The target is a bacterial HicB family antitoxin from a type II toxin-antitoxin system, and the sequence shown may be just one domain of it. The binder is a 92-residue minibinder. Every structure and binding effect described here comes from computation, not from measurement.

Target sequence: MERYIGILRKTRSSDFGVEFPDLPGCFSAGSTLEEARAMASEALRLHLDGLAEDGENQPAPSDLDDVEKGLRGKRGEDFYALVEVEAEPEEQKVVRVNITLEEKLLKEIDSAASQEGMTRSGFLAEAARRSMSKARSTRPKSRARARRS

Starting binder: MKRKYEYEKEIEGFTFFVAAEVRDRKIKFYGRRVLSVVTKEGEIKVIYRMTLVRPIKSEEELRYIRENVDDIIEELVEIAEEKMEEWLEERR

Modelled complex:
Amino acid sequence: MERYIGILRKTRSSDFGVEFPDLPGCFSAGSTLEEARAMASEALRLHLDGLAEDGENQPAPSDLDDVEKGLRGKRGEDFYALVEVEAEPEEQKVVRVNITLEEKLLKEIDSAASQEGMTRSGFLAEAARRSMSKARSTRPKSRARARRS
Amino acid sequence: MKRKYEYEKEIEGFTFFVAAEVRDRKIKFYGRRVLSVVTKEGEIKVIYRMTLVRPIKSEEELRYIRENVDDIIEELVEIAEEKMEEWLEERR
């Protein structure tokens, strides 16, 4: 999960604002704390997507202590709080695909999906997720990283 | 009603993709500028990015944004330049 520490600021006459020390230039605002935090979650997603489009690595999140140390003597009169903000998940698109399967296998898939109260596509998606998760958990991390190629 | 305003504009070294999304009465801004920084190893390029997500508070503000998109973008660019300068000062 992509979580960053945000600096929440407000004056008596202003909206709440959020900025992120680890992501210079990423901002949000709102008339309430909850609204500003929700907008910050969207701002994080937008900013991180922009980094990815440029082929840039995400900065590692600083922890609360690191952010607080960075604010020493620099909080300002409008400082309100430090908040942890989780980026909105990436947009999930449903994409139409065409695949070719043996007729017997397809019938078996449909039978199994029906028994579990699922659609064909729902069954296939779940099976794929399980297979990818299983393969990831059985692969030694150090060996995978040590391989060239 | 146009839900999304998209264009690319270059202002004083900024190349901008701008998206203003009107669903749920909020604006999303993304701006991007390439900077040249001189190091011991030579000149490198660094990208400064500004994003902003905020609500549109009223129908009056929404109308203003729709009629004055270029002005709004220019204001956001000015803010981005100020924040970029602060960011550069911190990295000396």

The site on the target is an exposed strand, C26 to G30, and a helical face running from E35 to D54. P24 and G25 lead into the strand, and acidic D15 and E56 lie in nearby loops. In the starting design, the binder's fourth strand pairs with the target strand through the backbones of T51 and V53, while its third strand lies over the helical face. Each trial mutates the working design, meaning the best one so far, and is judged against it.

What happens when the starting binder takes F29Y+V53A+R54Y? It is predicted to bind worse. The binder's V53 rests against target M39, E42 and A43. Alanine keeps the backbone hydrogen bonds to target F27 and A29, but of those helical residues it reaches only A43. Binder R54 lies against target A29, whereas tyrosine merely grazes A29 and M39, and position 29 of the binder has no lasting contact in either form. The pose shifts, and binder K26 loses its salt bridge to target E42. Poorer filling at position 53 is a plausible cause, though this trial cannot separate the mutations.

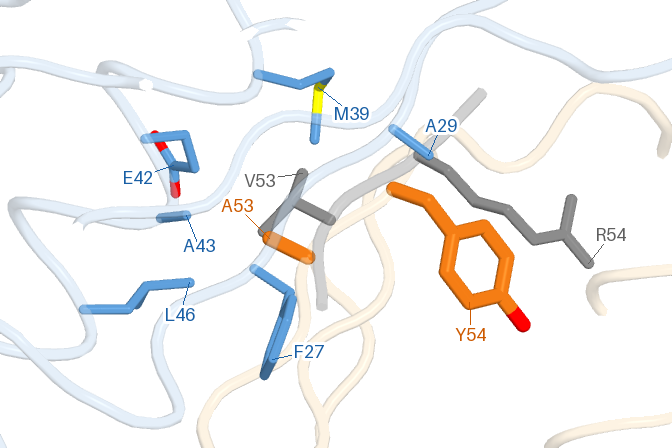
V53A and R54Y near target A29, M39, E42 and A43, with old side chains in gray, new ones in orange and target residues in blue. Throughout, dashed lines are the polar contacts of just the one model drawn; a bond that most other predictions lack is treated as absent in the text.

How does Y48R+L52Q+K83E fare? Predicted binding is reduced. Arginine at 48 gives up the tyrosine's contact with target P24, and glutamate at 83, in the binder's helix, gives up the lysine's contact with target F27. Glutamine at 52 still meets F27 but no longer S28, and binder W87 also comes away from P24. A polar amide may cover this part of the target strand less well than leucine does, but any of the mutations could contribute.

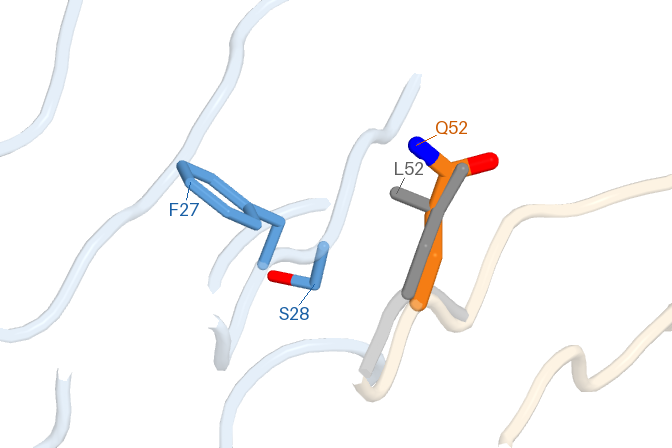
L52Q beside target F27 and S28.

What does K26D+M50L+L52A do? Computed binding goes down sharply. No reliable pose emerges, so only the old contacts can guide us. Binder K26, in a loop, touches target M39 and forms a salt bridge with E42. M50 covers target G25 and F27, and L52 covers F27 and S28. Changing both hydrophobic neighbours of F27 while reversing a charge could disturb the interface in several ways, and the blame cannot be assigned from this result.

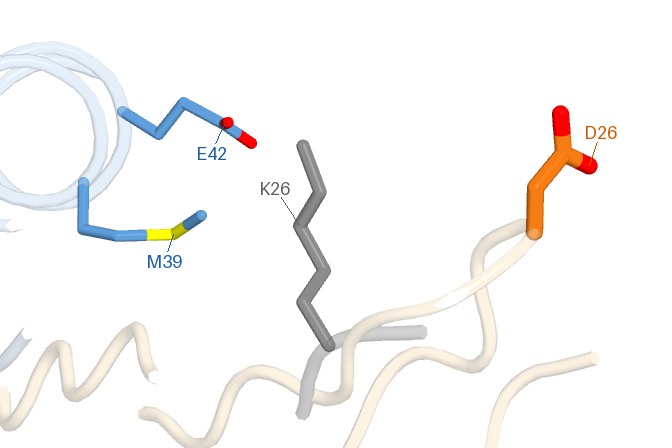
K26D near target M39 and E42, with the variant laid onto the earlier design's pose.

Does Y48F, which removes just a hydroxyl group, make a difference? Predicted binding is essentially unchanged. The tyrosine's contact with target P24 is not kept by phenylalanine, while binder Y30 gains one with target L46. Neither the hydroxyl nor that touch on P24 appears essential. The starting binder remains the working design.

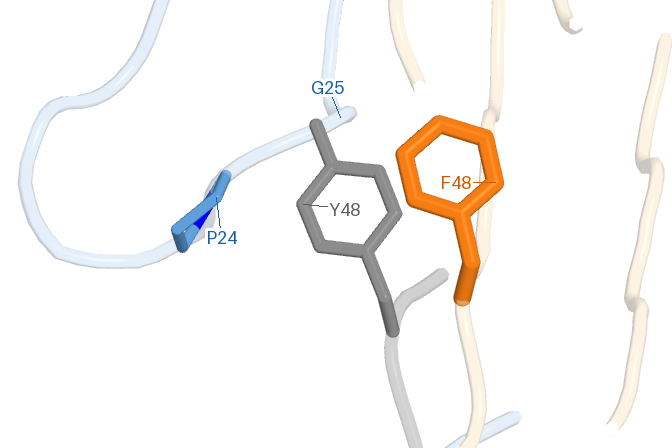
Y48F beside target P24 and G25.

What is the effect of R49N? This variant is expected to be a weaker binder. Arginine on the binder's fourth strand forms a salt bridge with target D54. Asparagine replaces it with a hydrogen bond to D54 and leans on target L51, and new contacts elsewhere, including binder I47 with target E56, do not make up the difference. Since this is a single mutation, it is reasonable to infer that the acidic end of the helical face prefers a long, positive side chain here to a short, neutral one.

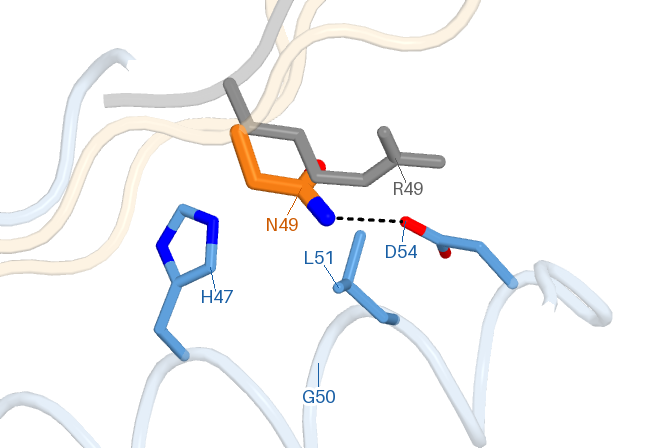
R49N among target H47, G50, L51 and D54, with the old binder laid onto the new pose.

What follows from K26Y+R49Q+V53E? Predicted binding is far weaker, and the complex cannot be modelled with confidence. The mutations remove the positive charges that pair binder K26 with target E42 and binder R49 with target D54. They also put a carboxylate where V53 sits against target M39, E42 and A43. In the old pose, that charge would be partly buried beside another acid, a likely penalty, although its share of the loss is unknown.

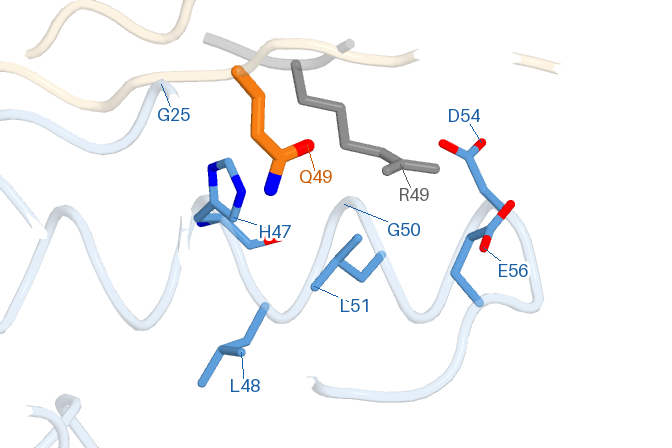
R49Q near target H47, L51, D54 and E56, with the variant laid onto the earlier design's pose.

And if the binder carries K26M+V53Q+K83Q? It is predicted to bind much worse, with no dependable pose to inspect. Methionine cannot keep the salt bridge from binder position 26 to target E42, and glutamine replaces the lysine that touches target F27 from position 83. At 53, glutamine is uncharged but longer and more polar than valine. It may fit poorly against target M39 and A43, which would agree with the other substitutions there, though all of those also come with further mutations.

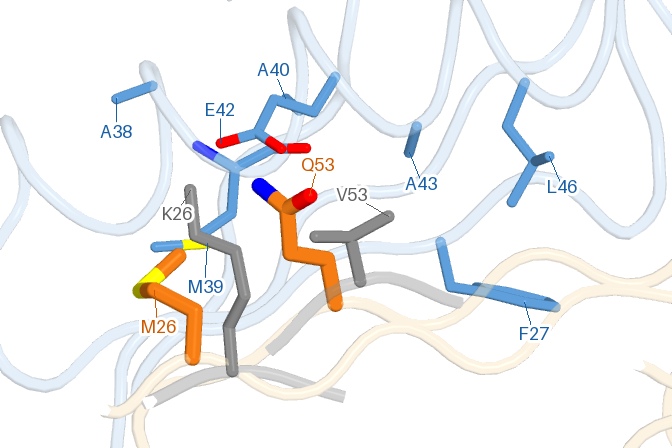
V53Q and K26M near target F27, M39, E42 and A43, with the variant laid onto the earlier design's pose.

What does K26D do on its own? Predicted binding is improved, and this becomes the working design. The lysine's contacts with target M39 and E42 disappear, and aspartate makes no lasting ones in their place. Binder K28 now reaches M39, and binder V46 meets target D54 and E56, while Y48 and W87 leave target P24 and K83 leaves F27. These contacts do not clearly explain the gain, but the salt bridge from position 26 is evidently dispensable. The large loss with K26D+M50L+L52A therefore probably involves M50L, L52A or both.

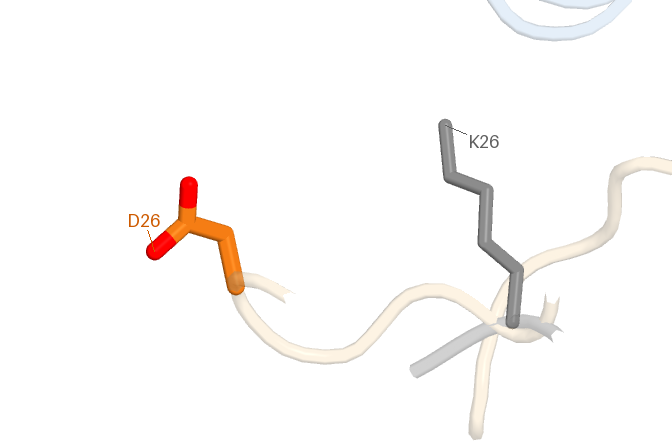
K26D, with the old binder laid onto the new pose and no target residue close enough to draw.

How does the new working design respond to V38I? Computed binding stays about level. Position 38 lies on the binder's third strand, and neither valine nor isoleucine keeps in contact with the target. An extra carbon in a similar branched side chain seems to matter little here, and the mutation is not kept.

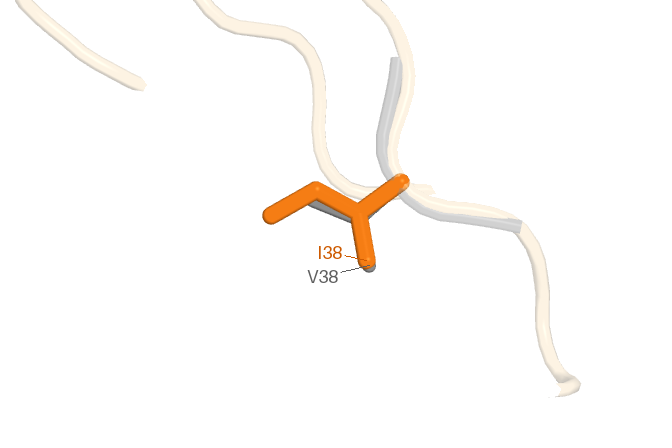
V38I, with the old binder laid onto the new pose and no target residue near enough to show.

What about R33M+V38I+I44S? Predicted binding is much stronger, and all three mutations join K26D in the working design. None of these residues has a persistent target contact before or after. The changes appear elsewhere: binder Y48 meets target G25, R49 meets G50 and T51 meets A43, while V46 loses D54. The mutations may alter how the binder's sheet presents its fourth strand, but that is only an inference. V38I alone has no clear effect, which points toward R33M, I44S or the combination without singling out a cause.

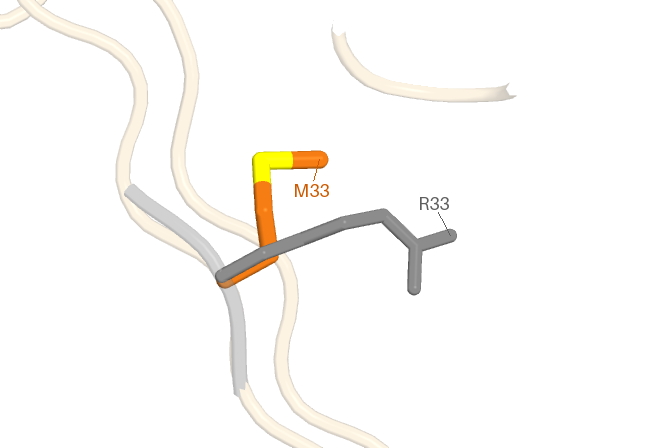
R33M, with no target residue close enough to be drawn.

Does Y30H change the picture? The variant is predicted to bind about as well as the working design, which stays as it is. By this stage binder Y30, on the third strand, hydrogen bonds to target E42 and lies against both E42 and L46. Histidine keeps the hydrogen bond and the L46 contact, and binder T51 also reaches L46. A smaller polar ring seems able to do much the same job.

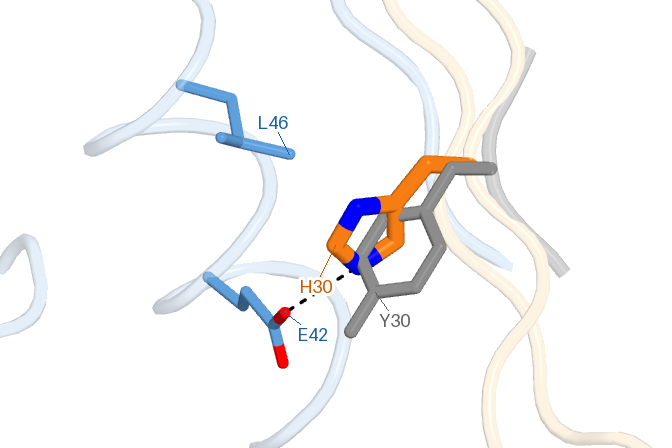
Y30H beside target E42 and L46.

What comes of S44K? There is no real change in predicted binding, so serine stays. Neither residue at this position on the binder's fourth strand holds a contact with the target. That a long, charged side chain does as well as a small, neutral one suggests that the earlier gain does not depend on serine in particular.

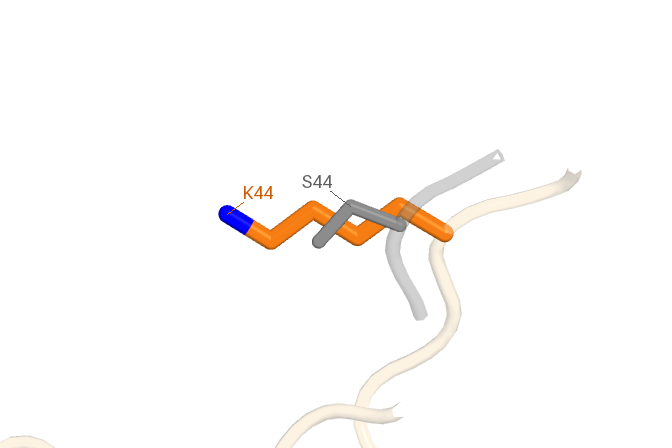
S44K, with no target residue within drawing range.

How does R32K compare? The expected binding strength is about the same. Binder R32, which pairs with target D54 in the starting design, now forms a salt bridge with E53. Lysine keeps the positive charge but only brushes E53. A close ion pair at this position apparently adds little, although the trial does not test losing the charge. The working design keeps arginine.

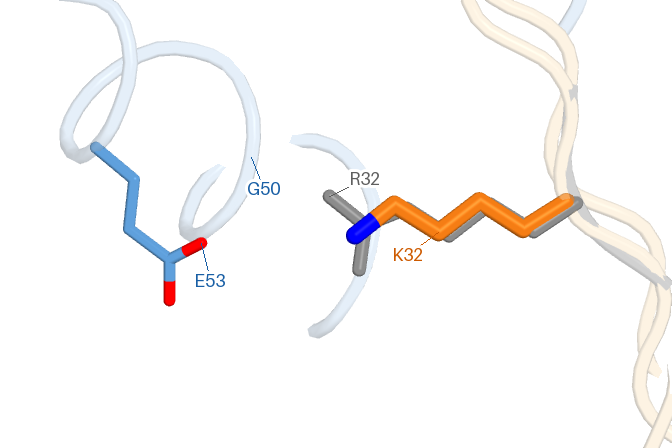
R32K near target G50 and E53.

What is the result of R49A+M50Y+V53N? The binder is predicted to bind far worse. In the working design, R49 stretches along target H47, G50 and L51, hydrogen bonds to the G50 backbone and forms salt bridges with D54 and E56. Alanine leaves only glancing contacts. Tyrosine at 50 still touches target F27, as methionine does. Asparagine at 53 preserves the strand pairing and adds hydrogen bonds to target E42 and the M39 backbone, but loses valine's packing against M39. Losing the arginine is a likely contributor, given R49N, and the new polar bonds do not rescue the combination.

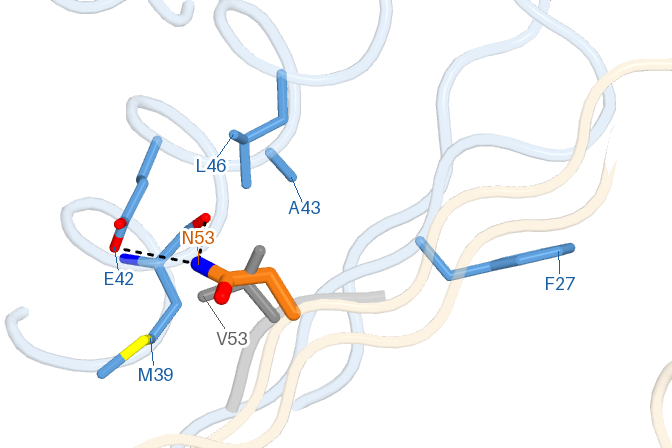
V53N among target F27, M39, E42, A43 and L46.

What happens with V46R? Predicted binding is effectively unchanged, and the mutation is not carried forward. Valine on the binder's fourth strand touches target E56, while arginine lies against D54 and E56 and forms salt bridges with both. Binder R49 already pairs with those acids in the working design, so another positive charge may offer little. Exposed ion pairs also have to compete with water.

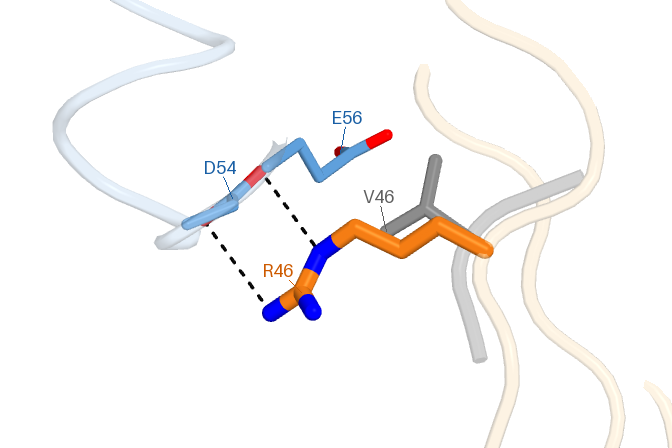
V46R beside target D54 and E56.

How does the working design take Y30E? Computed binding holds roughly steady. Glutamate loses the tyrosine's hydrogen bond to target E42 and brings a like charge close to it, yet it keeps the contact with L46, which binder T51 now touches too. Tyrosine, histidine and glutamate all reach L46, so that packing may matter more than the hydrogen bond. The working design retains tyrosine.

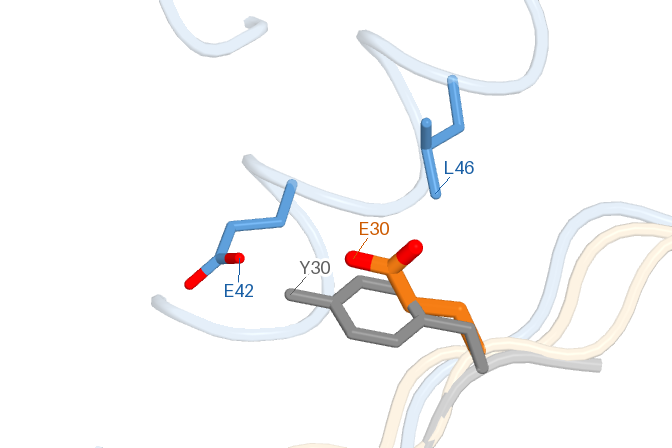
Y30E beside target E42 and L46.

The best design overall is the starting binder with K26D+R33M+V38I+I44S. It is predicted to bind far better than the start, and its interface is modelled with confidence, although none of the mutated residues keeps a direct contact with the target.

Final binder: MKRKYEYEKEIEGFTFFVAAEVRDRDIKFYGRMVLSVITKEGESKVIYRMTLVRPIKSEEELRYIRENVDDIIEELVEIAEEKMEEWLEERR

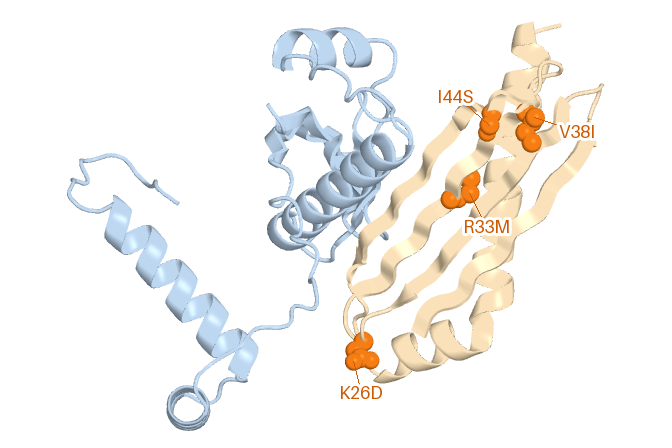
The whole final complex, with the target in pale blue, the binder in pale orange and the side chains that differ from the start as orange spheres.

For this target, the predictions favor a binder strand that pairs with the exposed target strand, with the T51 backbone bonding to target G25 and F27 and the V53 backbone to F27 and A29. They favor a compact hydrophobic side chain at binder position 53, against target M39 and A43, and hydrophobic cover for target F27 from M50 and L52, though the evidence for these comes from combined mutations. The clearest single preference is at binder position 49, where a long, positive arginine reaches target D54 and E56. The final model also keeps binder T51 hydrogen bonded to target H47, P55 against M39, and K28 and K57 paired with E42 and D15, none of which is tested by mutation.

Binder positions 30, 32, 44, 46 and 48 tolerate substitutions, and extra salt bridges from 46 bring no predicted gain. Aspartate is favored over lysine at 26, and changes away from the contact surface are worth exploring. The predictions argue against short or neutral replacements for R49 and, more tentatively, against smaller or polar residues at 52 and 53.